Interface edits in a minibinder against a DUF192 domain-containing protein

The starting design was a 66-residue minibinder, modelled with its helices resting against a DUF192 domain-containing protein from Hyphomicrobiales.

Target sequence: MLLLLMTVISSGNPVFANADEVRILTKGGEHVFRTTVADTDDRRARGLMFRRSMAADDSMLFDFRSEQPVFFWMKNTFVPLDMIFVKSDGAIAHIHHDAVPQSETIIPSGQPVRYVLEVVAGTARRLGLVTGDRIVHPVIKP

Starting binder sequence: AFFVLNVSEKDLARAMELVKGRKKELEGMTREELYEELKDEDVFKDNPQLLAAMVAQIVAEQEEQQ

This is the structural model for those sequences.
């Protein structure tokens, strides 16, 4: 039964996210982004560094494996980004808008979080994202 | 990974300053050499997660600058 459910889900049910997509649930609707998960020291350290461009529907989902205070920066990062800090249950805790390219200023999470979703700067305002909106991805277990 | 058992914003800033000040000495080192070179610095001795994160940052920068 579980295998049959997984097969039906994987064969055509569009509501089940795959690892290559992240969904943001807002009062205004559901928004789908392509995503890469950064869940190792090396992937998190590189992040979106050195990229010259980023599509409006691209993202990176950082997974720190547990809730903890985290610190970000824009060193070697040329694309302006919004940083969306997310609790272990998928709820948005804090949004840092318009992170400045190449800045070495430390951007703290302000509270313990497990995930950070980076998107092109301006995205959070365009979608009306607020604290408490939800992020959905297979790695996030509500 | 930034695990934060004993990492403060102040300690992170100290680690960043230390690595920046030693950038020439650290150039060309492998991941293993970086661990050996930095592990005994005061800011890293009790913060293996911070050391791992800083070494990963250095390696990423080396790879792109090559």
């Amino acid at each position: 039964m579980l295998l049959l459910l997984m097969t039906v889900i994987s064969s055509g049910n569009p509501v089940f996210a795959n690892a290559d997509e992240v969904r943001i649930l807002t009062k205004g609707g559901e928004h789908v982004f392509r995503t890469t998960v950064a869940d190792t020291d090396d992937r998190r350290a590189r992040g979106l560094m050195f990229r010259r461009s980023m599509a409006a529907d691209d993202s990176m989902l950082f997974d720190f494996r547990s809730e903890q205070p985290v610190f970000f920066w824009m060193k070697n990062t040329f694309v302006p980004l919004d940083m969306i800090f997310v609790k272990s249950d998928g709820a948005i805790a804090h949004i840092h808008h318009d992170a400045v390219p190449q800045s070495e200023t430390i951007i703290p999470s302000g509270q313990p979080v497990r995930y950070v979703l980076e998107v092109v700067a301006g995205t959070a305002r365009r979608l009306g994202l607020v604290t408490g909106d939800r992020i959905v991805h297979p790695v996030i277990k509500p | 990974a930034f695990f934060v058992l004993n990492v403060s914003e102040k300690d992170l800033a100290r680690a960043m300053e230390l690595v920046k000040g030693r950038k020439k000495e650290l150039e060309g080192m492998t991941r293993e050499e970086l661990y050996e070179e930095l592990k005994d610095e005061d800011v890293f001795k009790d913060n293996p997660q911070l050391l791992a994160a800083m070494v990963a940052q250095i390696v990423a920068e080396q790879e792109e600058q090559q």

In the binder's first helix, E9, L12 and M16 covered a hydrophobic target patch formed by F71, W73 and I106. Binder R31, in the second helix, paired with target D42. The third helix lay along target R46, M49, F50 and W73, with salt bridges from binder E61 to target K75 and from binder E63 and E64 to target R46. All structures and outcomes were computed rather than measured, with each effect judged by comparing predicted interfaces.

The first variant was F3V/A60V. F3, in the binder's N-terminal strand, had only grazed target F64, and A60, in the third helix, had rested on target R46. Predicted affinity increased, and both edits were kept. V3 lay against target R44 and F64, and V60 reached target A45 as well as R46, although binder E61 lost its hydrogen bond to target N76. Better nonpolar packing at either position could account for the gain.

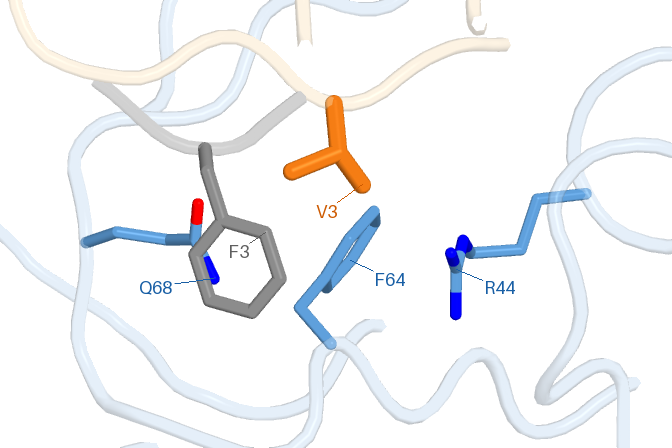
F3V near target R44, F64 and Q68, with the old side chain in gray overlaid on the new pose, the new one in orange and target residues in blue. Only one of the repeated predictions is pictured each time, with dashes for its possible hydrogen bonds; only those that persist from model to model count as bonds in the text.

L12I/Q57M/E61L/E63N altered the first and third helices. L12 had touched target F71 and Q57 target W73, while E61 and E63 had paired with target K75 and R46. The variant was predicted to bind far more weakly than the best design so far and was dropped. It could not be placed reliably on the target. Removing the acidic partners of the target's basic residues was a plausible cause, though an unproven one.

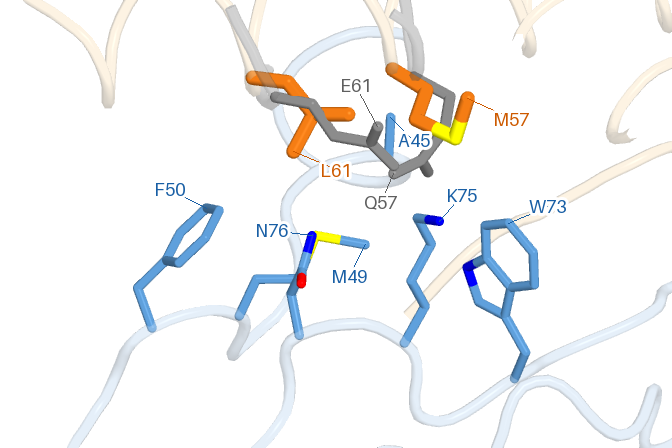
Q57M and E61L with target A45, M49, F50, W73, K75 and N76.

V4G removed a strand side chain that had made only glancing contact with target P69 and F71. Computed binding went up sharply, and the edit was carried forward. New backbone hydrogen bonds joined binder G4 to target F71, binder A1 to target W73, and binder F2 to target R44. A1 also moved from target F62 and F72 to M49. Glycine probably gave the strand room to pair with the target's main chain.

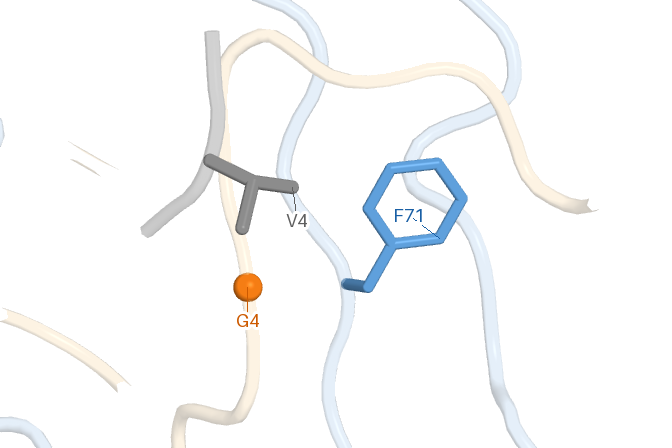
V4G beside target F71.

F2N/L5Y/E61S/E64S changed both ends of the binder. F2 had sat among target R44, F62, F64 and F72, and L5 against target Q68 and V70. E61 and E64 had formed salt bridges with target K75 and R46. The result was a large predicted loss, and the set was discarded. N2 and Y5 gained hydrogen bonds to the target's F71 backbone and D41, respectively, and S61 hydrogen-bonded to target K75. These bonds may have been poor compensation for the lost salt bridges and a polar group in an aromatic pocket.

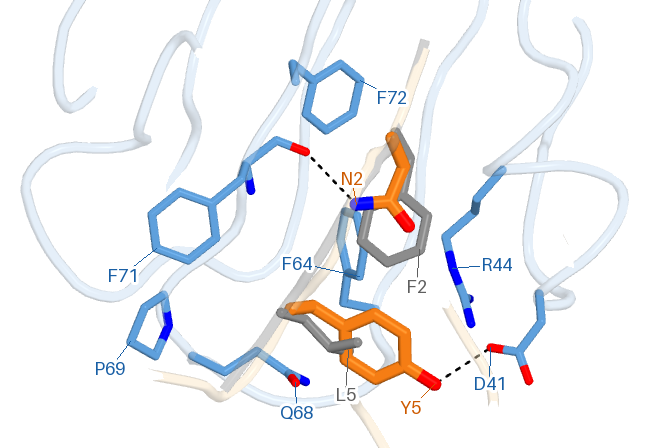
F2N and L5Y among target D41, R44, F64, Q68, F71 and F72.

In the third helix, A56Y/V60N replaced an alanine that lay against target D41 and D42 and a valine that touched target A45 and R46. The pair was predicted to destabilize the complex severely and was not kept. No dependable pose emerged. Tyrosine may have crowded the target helix, or asparagine may have spoiled a nonpolar contact.

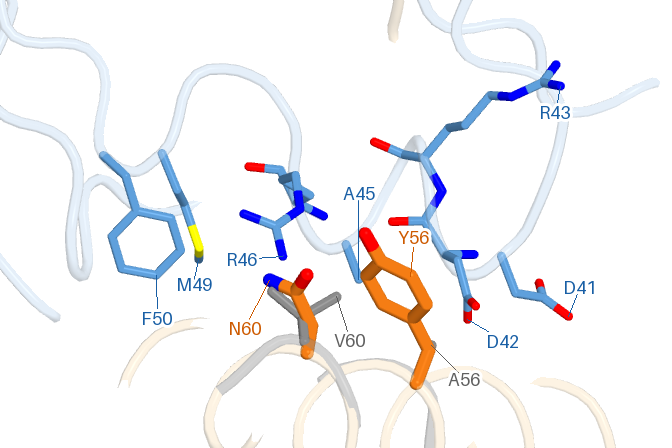
A56Y and V60N overlaid on the earlier pose, near target D41, D42, A45 and R46.

G4Y put an aromatic ring on the residue whose backbone bonded to target F71. Predicted affinity decreased steeply, so glycine stayed. Y4 retained that bond, but the backbone bond between binder F2 and target R44 disappeared. Because it had also been absent with valine at position 4, a side chain here seemed to disturb the seating of the neighbouring residues.

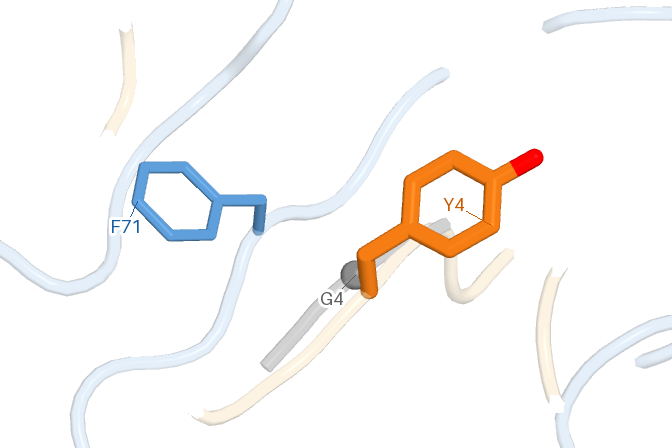
G4Y beside target F71.

A1V enlarged the binder's first residue, which had touched target M49 and bonded to the backbone of target W73. Computed binding went down, and the edit was set aside. V1 occupied the target pocket of R44, F62, F64 and F72, while binder F2 left target R44 and F62 for F71 and W73. The valine apparently competed for the pocket and drew the strand out of register.

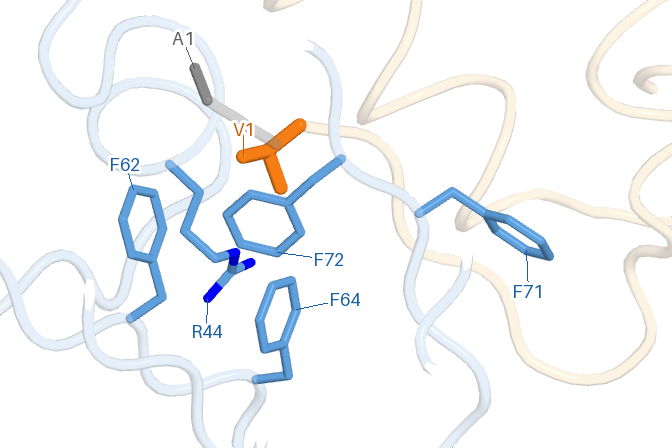
A1V with target R44, F62, F64, F71 and F72, the old binder overlaid on the new pose.

F2I exchanged the ring lying among target R44, F62, F64 and F72 for a branched aliphatic group. This variant was predicted to bind more tightly and became the best design so far. I2 kept the backbone bond to target R44, gave up target F62 and added target A45 and V70. Binder E61 also regained its hydrogen bond to target N76. A compact hydrophobic side chain probably fitted the pocket more easily than the ring.

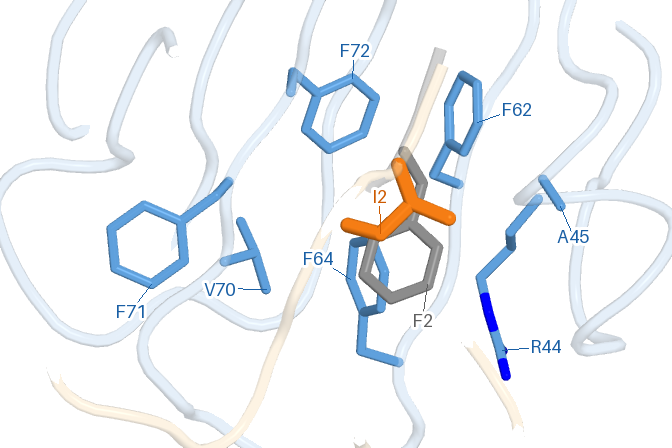
F2I among target R44, A45, F62, F64, V70 and F72.

N6M changed the loop residue just after the strand, whose backbone had hydrogen-bonded to target Q68 and P69. A large predicted loss followed, and asparagine was retained. M6 touched target Q68 but made neither bond, while binder I2 lost target A45 and V70 and binder V3 lost target F72. Asparagine may have favored a backbone shape that anchored the end of the strand.

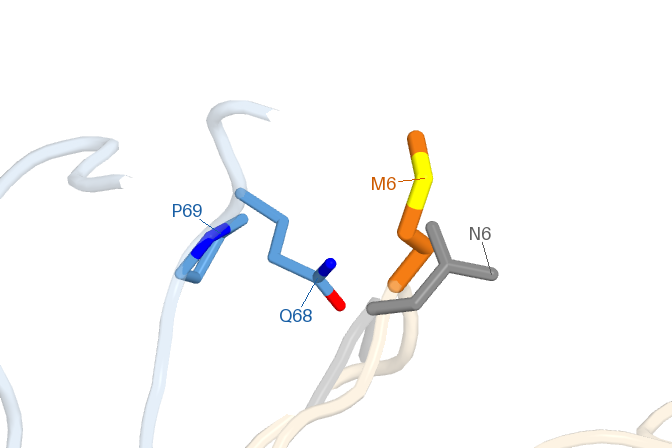
N6M with target Q68 and P69.

L12I moved the branch point of a first-helix side chain that rested on target F71 and I106. Predicted affinity decreased, and leucine stayed. I12 touched the same residues, so its contacts did not explain the result, although binder E61 lost its bond to target N76. Isoleucine's lower preference for helices may have contributed.

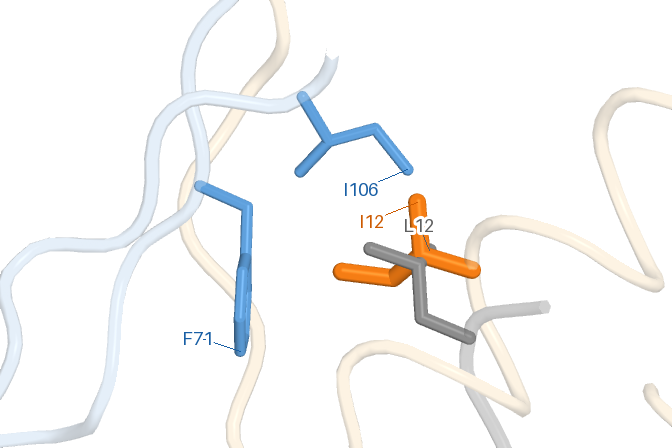
L12I with target F71 and I106.

L5P/N6D edited the end of the strand, where L5 had covered target F64, Q68 and V70 and N6 had bonded to target Q68 and P69. Computed binding fell a long way, and neither edit was adopted. P5 touched only target Q68, D6 merely brushed target P69, and binder I2 and V3 lost some packing. Proline's restricted backbone, aspartate's charge or both could have loosened the strand.

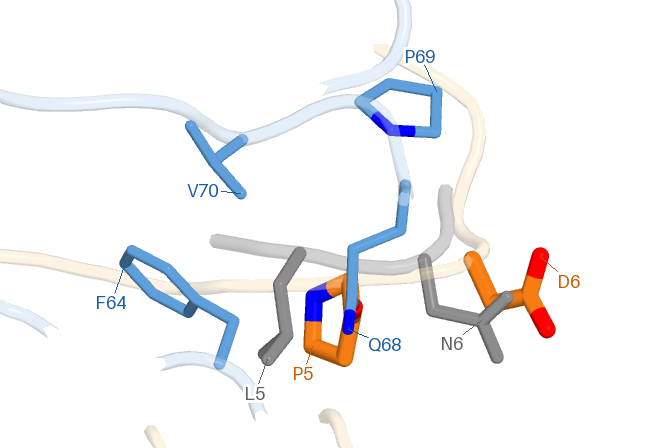
L5P and N6D with target F64, Q68, P69 and V70.

A1Q/I2V/E25K/Q57L combined strand and helix edits. A1 had contacted target M49 and W73, I2 had filled the pocket at target F64 and F72, E25 had made no lasting contact, and Q57 had touched target W73 and bonded to the backbone of target A45. The combination was predicted to stabilize the complex and became the best design so far. Q1 kept the backbone bond to target W73, extended along target R46 to M49, and hydrogen-bonded to target E118 and the L48 backbone. V2 remained in the pocket, L57 touched only target W73, and K25 found no steady partner. Glutamine's polar reach was a likely contributor, but no variant isolated it.

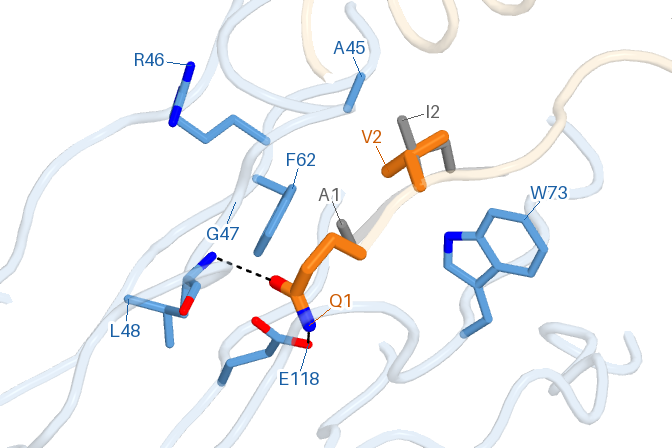
A1Q and I2V with target R46, G47, L48, F62, W73 and E118.

V3F restored the original phenylalanine where valine now contacted target F71, F72, W73 and I106. The variant was predicted to bind more weakly and was dropped. F3 kept the backbone bond to target F71 but packed only against W73 and I106, both of which binder M16 no longer reached. The ring seemed to displace the binder's own helix from that patch.

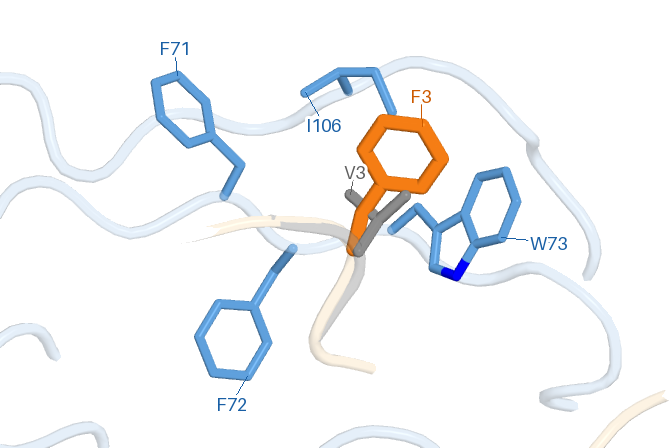
V3F with target F71, F72, W73 and I106.

N6H/R31H/A52L/L57Y spanned the loop and the later helices. N6 had bonded to target Q68 and P69, R31 had paired with target D42, A52 had skimmed target D41, and L57 had touched target W73. Predicted affinity decreased greatly, and the set was rejected. The binder shifted, leaving H6, H31 and L52 without steady partners and placing Y57 against target P69, F71, P108, G110 and Q111. Binder G4 lost its backbone bond to target F71. The rearrangement probably caused the loss but could not be traced to one edit.

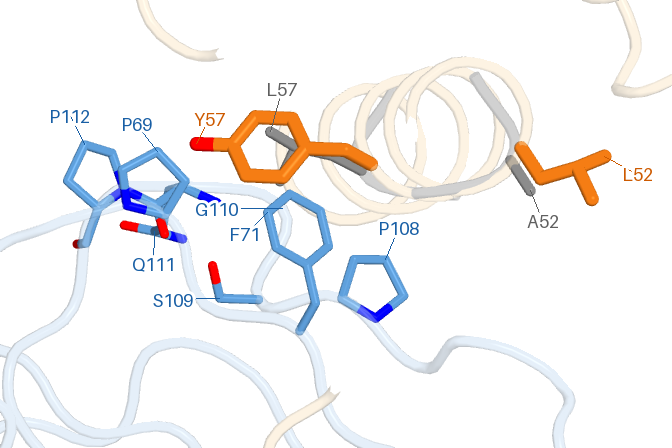
L57Y and A52L with target P69, F71, P108, G110 and Q111, the old binder overlaid on the new pose.

E9D shortened a first-helix side chain that leaned on target F71. Computed binding was essentially unchanged, and glutamate was kept. D9 still touched target F71, suggesting that this contact tolerated either length.

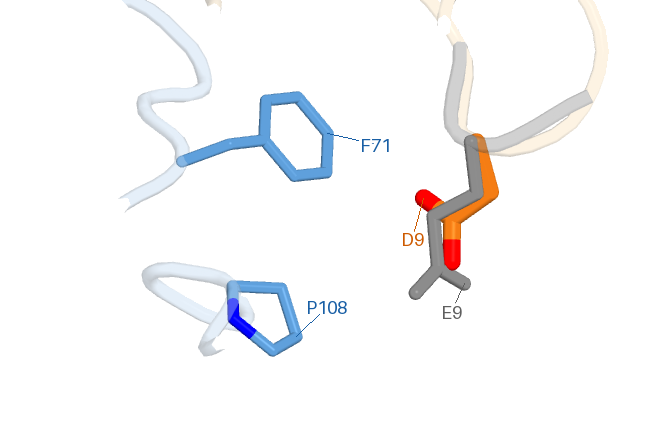
E9D with target F71 and P108.

N6L placed a hydrophobic residue at the loop position that bonded to target Q68 and P69. It was predicted to destabilize the complex markedly and was not adopted. L6 lay against target Q68 without either bond. Although the backbone of binder L5 picked up a bond to target Q68, binder Q1 and V3 lost packing. As with methionine, replacing asparagine appeared to unsettle the whole strand.

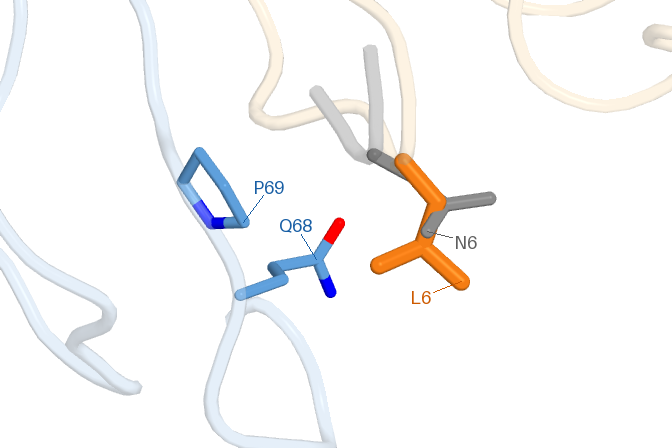
N6L with target Q68 and P69.

The best design overall carried A1Q/F2V/F3V/V4G/E25K/Q57L/A60V relative to the start. It was predicted to bind far more tightly than the starting design, and its interface was modelled with confidence.

Final binder sequence: QVVGLNVSEKDLARAMELVKGRKKKLEGMTREELYEELKDEDVFKDNPQLLAAMVALIVVEQEEQQ

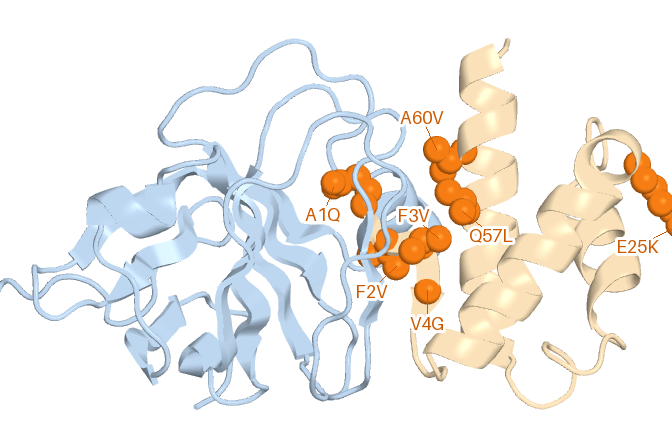
The final complex, with the target in pale blue, the binder in pale orange and side chains that differ from the start as orange spheres.

The predictions favored a binder whose N-terminal segment made backbone hydrogen bonds with target R44, P69, F71 and W73. The preferred binder residues were a compact hydrophobic one at position 2 for the aromatic pocket, valine at 3, glycine at 4 and asparagine at 6. Glutamine at 1 and leucine at 5 also suited the site, on the evidence of combined edits. In the helices, the favored design held binder L12, M16 and L57 against the target's F71, W73 and I106 patch and kept small nonpolar residues at 56 and 60. It also matched charges, with binder R31 facing target D42 and binder E61, E63 and E64 facing target K75 and R46, although these pairs were only ever disrupted alongside other edits. The predictions argued against valine at binder position 1, aromatic bulk at 3 or 4, isoleucine at 12, replacing N6, and combinations that removed the salt bridges.